Mutating a minibinder against adenylate kinase

Target, adenylate kinase from an unclassified Pseudomonas: MSQKIIAVVGVSGVGKSTFLKKLQSKVEFQLLQASDVIRQQIQNKENQHLNAEVLRHANIDENQRLLISGFDRLRDPNALIVILDGHTVIESPSGLVDIDAIVFKSMGVTHLVCLVEDPREILRRRTSDIERARPDRSLSYLETYQLHAQSVGFKISLSLGVPFTVLSSGCLEWMEHIIKEY

Starting binder, 69 residues: MSELKEIKRITFKINESVKAALVIKGIVRIKLKDGRELKVKIPGAKELMIIGNKVLVVTSDKRRFILEF

Folding the sequences together gives this model.
Amino acid sequence: MSQKIIAVVGVSGVGKSTFLKKLQSKVEFQLLQASDVIRQQIQNKENQHLNAEVLRHANIDENQRLLISGFDRLRDPNALIVILDGHTVIESPSGLVDIDAIVFKSMGVTHLVCLVEDPREILRRRTSDIERARPDRSLSYLETYQLHAQSVGFKISLSLGVPFTVLSSGCLEWMEHIIKEY
Amino acid sequence: MSELKEIKRITFKINESVKAALVIKGIVRIKLKDGRELKVKIPGAKELMIIGNKVLVVTSDKRRFILEF
């Protein structure tokens, strides 16, 4: 039986954490959050000087390199299901940055699941002072951002030849079906 | 090259947004915003994308479908 590695993605504020906590109460899997994996790998990398030099020569963002290596270190090879709480698009001060399919391929992702939600709900859940100060721009931005993030995930799944599923946060039962079919 | 390829369109005339879509064993399962659930057989369906009331489906042998609700 091959290990199943499911990347669950969606814009910040879509409800991924709540969705995954509820899912974990019903089905067994290892949960790895991309930001935590990166943070732990930064601490580990500071103890391994050579790894920092290797990362400087890669074509992908340093955080994504840290994610790949940290995921490989932290992933339980005996777990039947591993879920990565991650992203296909990163918000940056200069705009949205698409994550390259090679990142997901390098982690061995076998299925991408994109969570979507009403932009008004996403805005309500976000705590950024900038977003709260510009609600009309934020709603338009979130609509575009969510569609773009889904589009990037779709393109990644096509490149990898793996299934791509889209769920709203209220569709927990459907995620259970995906897991049980493995 | 979405418009340059042969794309099969299947119209259900419901006019309801799609809330979720997944594929299990060649069956595309759709949940609409009003709670209705539909199943569409598309052998080989693998990749989905939701746009409003539409689901774009790509199969393992590269056939393309638009399901419009």

The site on the target is a strand, F164 to S168, flanked by helices. One side presents L147, Q150, S151, F154, S157 and L158, followed by the G161 to P163 loop; the other presents W174, H177, I178 and E181. The binder's second and fifth strands form backbone hydrogen bonds with the target strand.

Nothing here is measured: the structures are predictions, and each outcome comes from comparing modelled interfaces. Every round mutates the parent sequence, the best binder up to that point.

1. Q: Do I30V and L48V strengthen predicted binding to the target? A: Yes, they strengthen it greatly. Binder V30, like I30, only grazes target W174, and V48 keeps the backbone hydrogen bond from L48 to target F164. Valine suits β-strands and may help the sheet settle, but the contacts do not explain the gain. Both mutations enter the parent sequence.

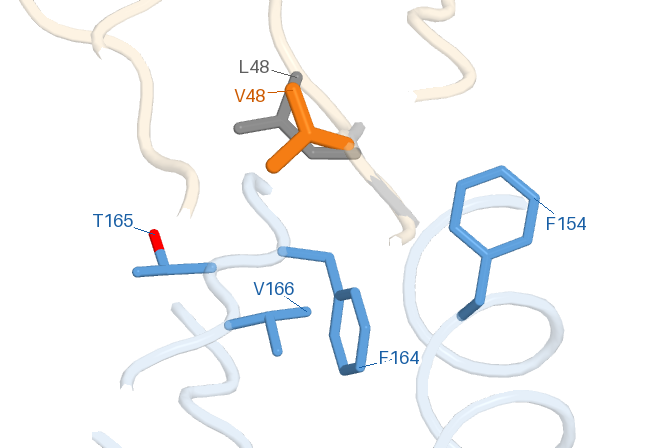
L48V near target F164, T165 and V166, with the old side chain gray, the new one orange and target residues blue. Dashes in these pictures mark polar contacts in a single prediction; some don't hold up in repeat predictions, and the text doesn't count them.

2. Q: Does predicted binding rise after K19E and M49F? A: Yes, it rises. Binder E19 keeps the backbone pairing with target S168 and adds a further hydrogen bond to it. F49 covers target Q150, S151 and F154, as methionine did, and also reaches L147. A broad aromatic ring plausibly fills this helix face better, though either mutation could supply the gain. Both are carried forward.

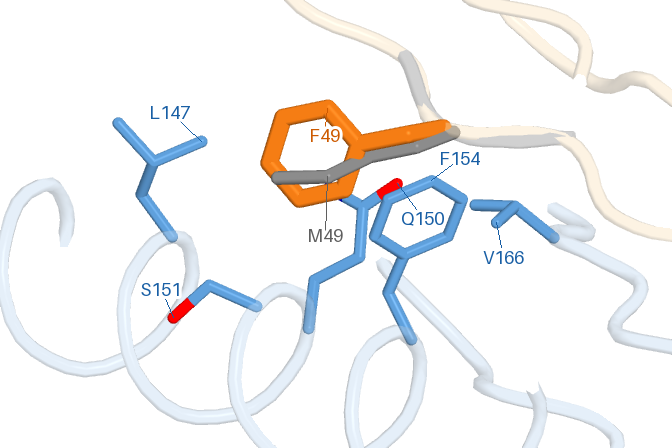
M49F with target L147, Q150, S151 and F154.

3. Q: If we introduce E19N, F49V and K62E, should we expect the binder to improve? A: No, expect a steep decline. The complex cannot be modelled reliably, so only the old contacts can guide us. Valine is probably too short to span target L147 to F154 as F49 does, and asparagine may miss the hydrogen bond from E19 to target S168. Binder K62 only brushes target L158. The parent sequence stays.

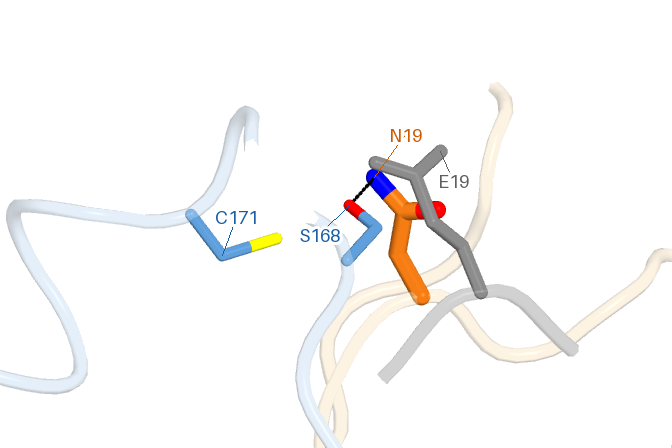
E19N beside target S168 and C171.

4. Q: If the binder carried E19V, A21I and E47F, would its predicted binding get stronger? A: No, it would weaken sharply. Binder V19 and I21 keep their backbone bonds to target S168 and V166, but V19 loses the extra hydrogen bond and the packing on S168. F47 trades contact with target F164 for G161. Binder V48 also loses its backbone bond to F164, and V58 leaves target L158, suggesting that the ring pushes the strands apart. None is kept.

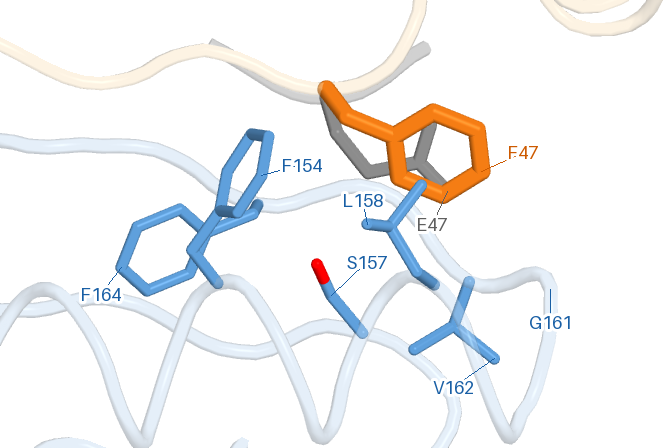
E47F among target F154, S157, L158, G161 and F164.

5. Q: Is predicted binding better after A20F and E47V, or not? A: Not. It is much worse. Binder V47 touches the same residues as glutamate, while F20 adds target C171 to L167 and W174. Binder V23 gains a backbone hydrogen bond to target Y182, but E19 loses its pairing with S168, R29 its bond to H177, and K31 its contact with W174. A ring at position 20 may wedge this side open. Both mutations are dropped.

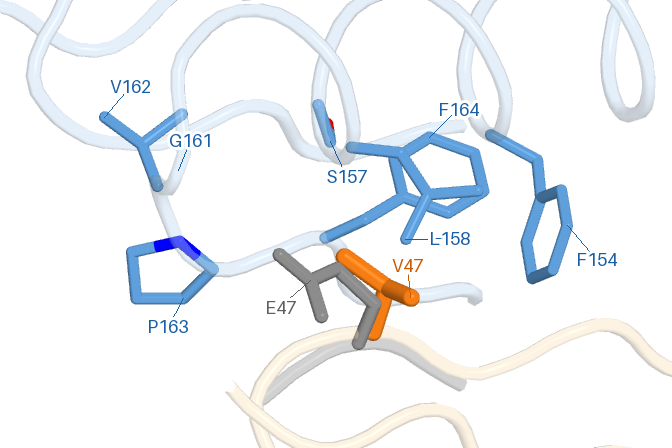
E47V near target F154, S157, L158 and F164.

6. Q: Do R29W and E37F strengthen predicted binding? A: No, it gets far weaker, and the binder's placement becomes uncertain. In the parent sequence, R29 and E37 both lie against target W174, and R29 hydrogen bonds to target H177. Long, flexible side chains can drape over a tryptophan, whereas two rigid rings may crowd it. Neither is retained.

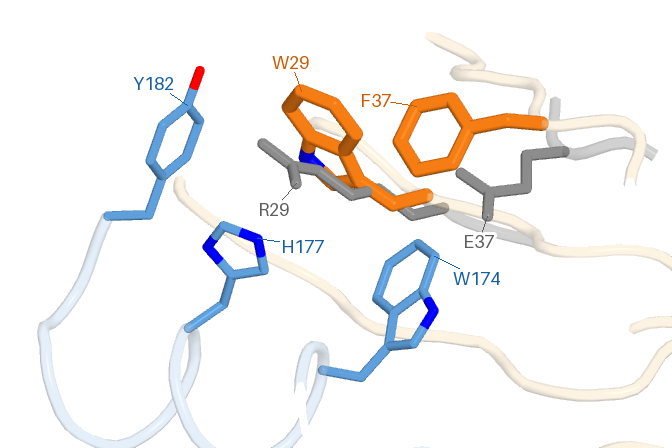
R29W and E37F around target W174, H177 and Y182.

7. Q: Does predicted binding rise after A20I and F49I? A: No, it falls a long way, with no trustworthy arrangement of the two chains. Binder A20 sits against target L167 and W174, where a branched side chain may not fit. Isoleucine at 49 is hydrophobic but lacks the flat surface that F49 lays on the target helix. The parent sequence is unchanged.

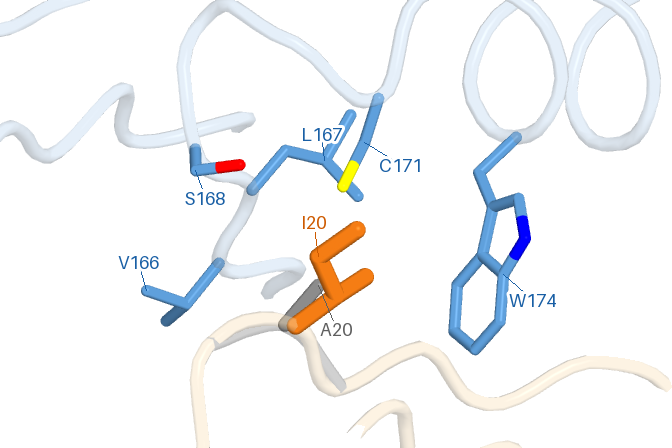
A20I, with the variant overlaid on the earlier design's pose, near target L167, C171 and W174.

8. Q: If we introduce E19Y, I50N and K62M, should we expect an improvement? A: No, expect a large decline. The model gives no dependable complex to inspect. Binder I50 packs on target V166, a nonpolar contact for which asparagine is poorly suited. Tyrosine may be unable to reproduce the bond from E19 to target S168, and K62M alters only a marginal contact. All are set aside.

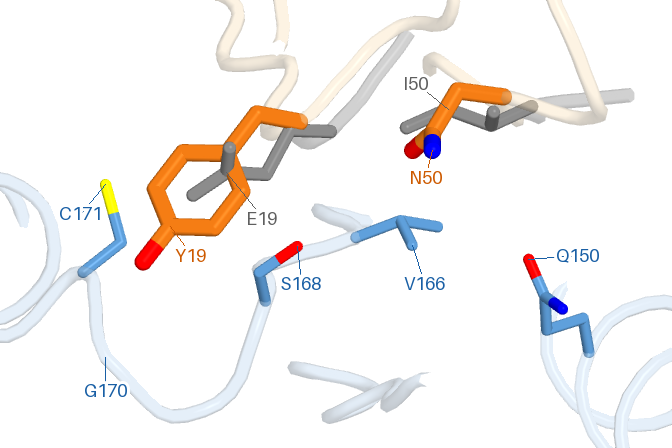
E19Y and I50N with target Q150, V166, S168 and C171.

9. Q: If the binder carried E19M and L22F, would its predicted binding get stronger? A: No, it would weaken greatly, leaving the binding position unresolved. Methionine at 19 has no carboxylate to accept a hydrogen bond from target S168. Binder L22 nestles among target T165, W174 and I178, where phenylalanine may be too bulky. The parent sequence stands.

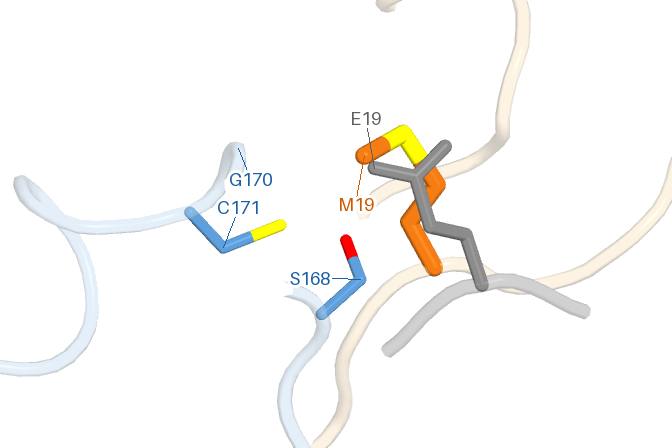
E19M beside target S168, G170 and C171.

10. Q: Is predicted binding better after E47I and F49I, or not? A: Not. It is far worse. Binder I47 keeps glutamate's packing partners, but I49 holds only target Q150 and F154, giving up L147 and S151. Binder K46 also loses its backbone bond to target F164, and V58 its contact with L158. Branched side chains here seem to seat the fifth strand less well. Neither is carried forward.

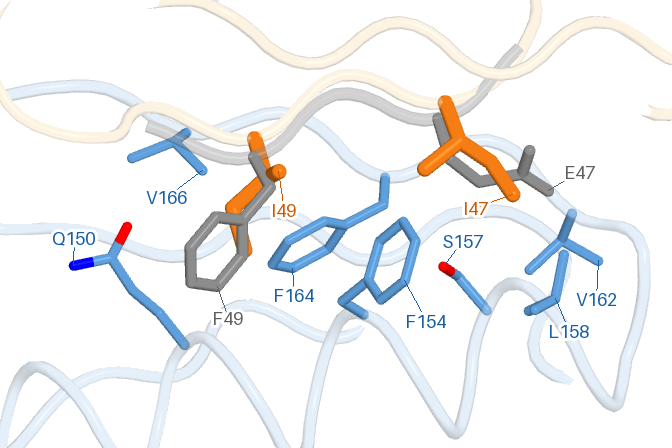
E47I and F49I against target Q150, F154, L158 and F164.

11. Q: Do E19S, K25Y and K62R strengthen predicted binding? A: No, it gets much weaker, and no credible complex emerges. Tyrosine cannot replace the salt bridge from binder K25 to target E181, and serine may be too short to bond with target S168 as E19 does. K62R preserves the charge and looks the mildest, though it is not tested alone. All are discarded.

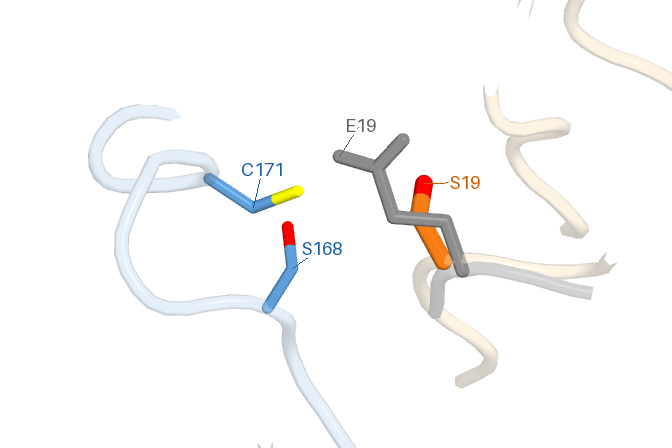
E19S next to target S168 and C171.

12. Q: Does predicted binding rise after K31Y, F49T and I51L? A: No, it falls steeply, and the model cannot settle where the binder sits. Small, polar threonine probably leaves bare much of the helix that F49 covers. The other mutations reshape binder K31, which rests on target W174, and I51, which rests on target L147, so the cause cannot be singled out. The parent sequence remains.

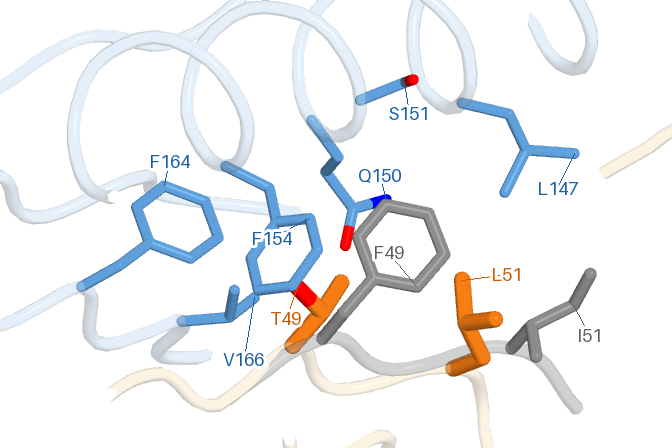
F49T and I51L facing target L147, Q150, S151 and F154.

13. Q: If we introduce R29M and F49L, should we expect the binder to improve? A: No, expect a major decline. Binder M29 still lies on target W174 but loses arginine's hydrogen bond to H177. L49 retains target Q150 and F154 without reaching L147 or S151, and binder K46 loses its backbone bond to F164. Hydrophobicity alone appears insufficient at these positions. Both mutations are left behind.

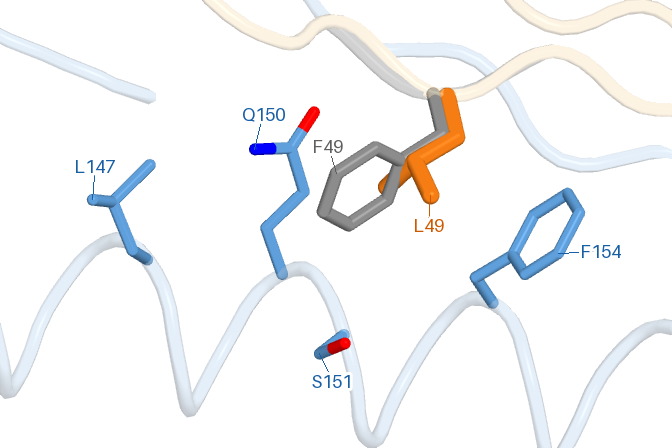
F49L with target L147, Q150, S151 and F154.

14. Q: If the binder carried F49M and I50A, would its predicted binding get stronger? A: No, it would be far weaker. Restoring methionine at 49 gives up target L147. Binder A50 keeps the backbone bond to target Q150 and still touches V166, though with a much smaller side chain. The backbone bond from binder K46 to target F164 disappears again, so thinner packing may loosen the whole strand. Neither is kept.

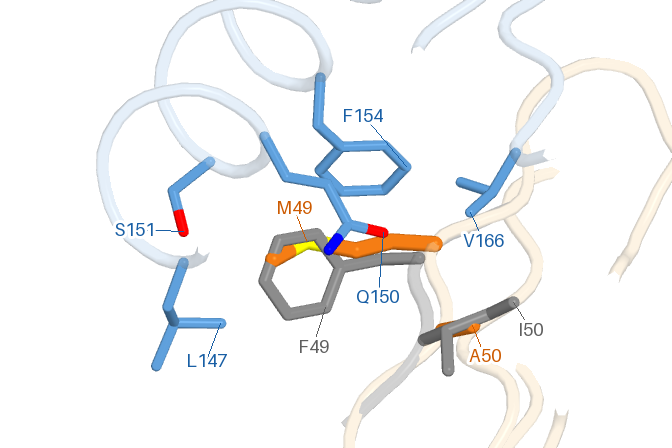
F49M and I50A near target L147, Q150, F154 and V166.

15. Q: Is predicted binding better after E37Q and V48S, or not? A: Not. It is much worse, and the modelled complex is too uncertain to read. Binder V48 pairs with target F164 through its backbone, and serine, a weaker strand former, may hold that geometry poorly. E37Q removes a charge beside target W174 and could also contribute. The parent sequence carries on.

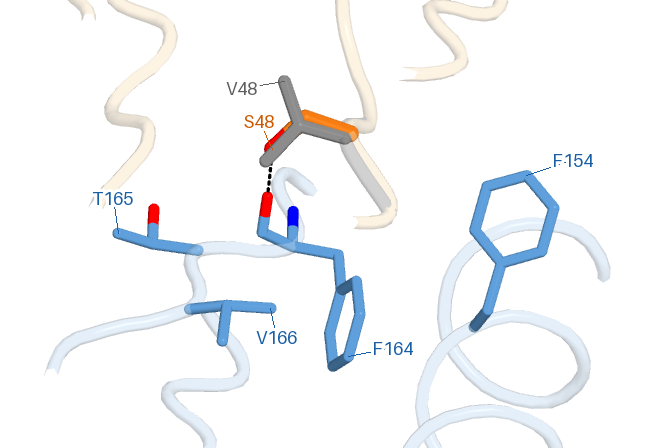
V48S near target F164, T165 and V166.

16. Q: Do I24R, K46L and E47Q strengthen predicted binding? A: Yes, they strengthen it. Binder R24 gives up contact with target H177 but forms a salt bridge with E181. L46 loses lysine's hydrogen bond to target G161, yet packs along G161 to P163 and stays paired with F164. Q47 keeps glutamate's packing and adds hydrogen bonds to the backbone of target S157 and V162, plausibly because an amide can donate to carbonyls while a carboxylate cannot. Their separate effects are unknown, and all three join the parent sequence.

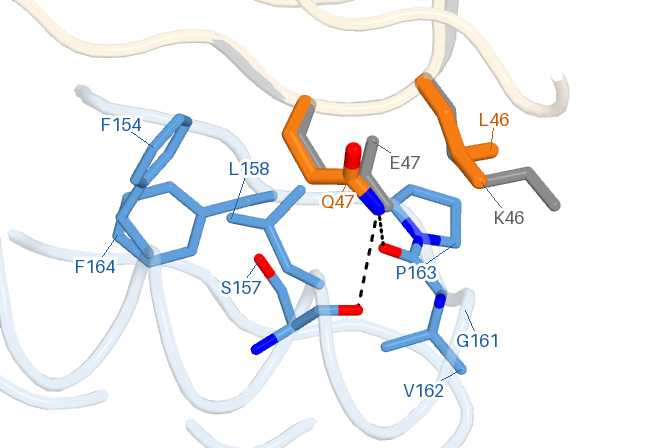
E47Q and K46L with target S157, G161, V162, P163 and F164.

17. Q: Does predicted binding rise after Q47Y and F49L? A: No, it falls sharply. Binder Y47 loses glutamine's hydrogen bonds and touches only target F154, while L49 touches only Q150. Binder L46, I51 and L56 lose their contacts with target G161, L147 and F154, respectively. The sheet seems to lift away from the helix. Neither mutation is adopted.

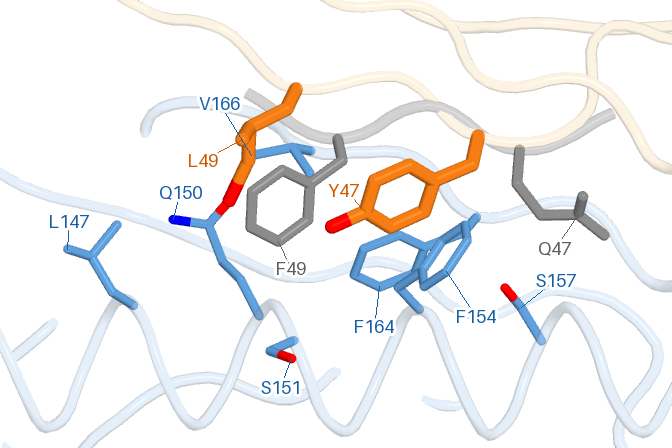
Q47Y and F49L near target L147, Q150, F154 and S157.

The best design comes from round 16 and carries K19E, I24R, I30V, K46L, E47Q, L48V and M49F. Its interface is confidently modelled, and it is predicted to bind far better than the starting binder.

Final sequence: MSELKEIKRITFKINESVEAALVRKGIVRVKLKDGRELKVKIPGALQVFIIGNKVLVVTSDKRRFILEF

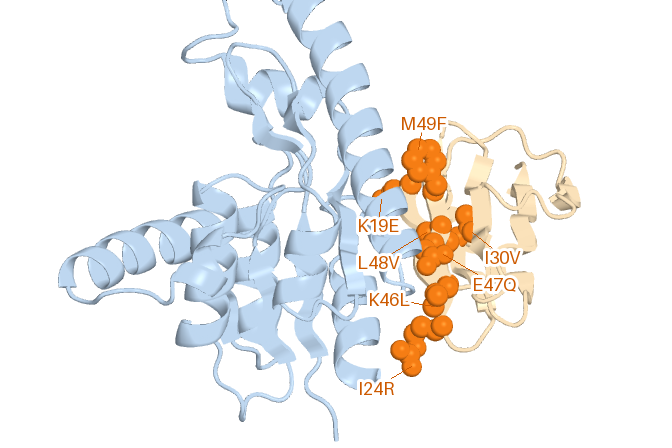
The whole final complex, with the target pale blue, the binder pale orange and side chains that differ from the start as orange spheres.

What does this target want? Every round changes several residues, so preferences at single positions are inferences. The predictions favor intact backbone pairing, from binder 19 and 21 to target S168 and V166, and from binder 46 and 48 to target F164, with valine at 48.

Along the target's L147 to L158 helix, they favor phenylalanine at binder 49, supported by nonpolar I50, I51, L56 and V58. Beside the following loop, they favor leucine at 46 and glutamine at 47, which both packs and bonds to the target backbone. Around target W174, they favor small A20, medium-sized L22 and flexible R29, K31 and E37. At the edges, they favor glutamate at 19 for target S168 and arginine at 24 for target E181.

The predictions argue against smaller side chains at binder 49 and 50, aromatic or β-branched ones at 47, extra bulk around target W174, and giving up the glutamate at 19.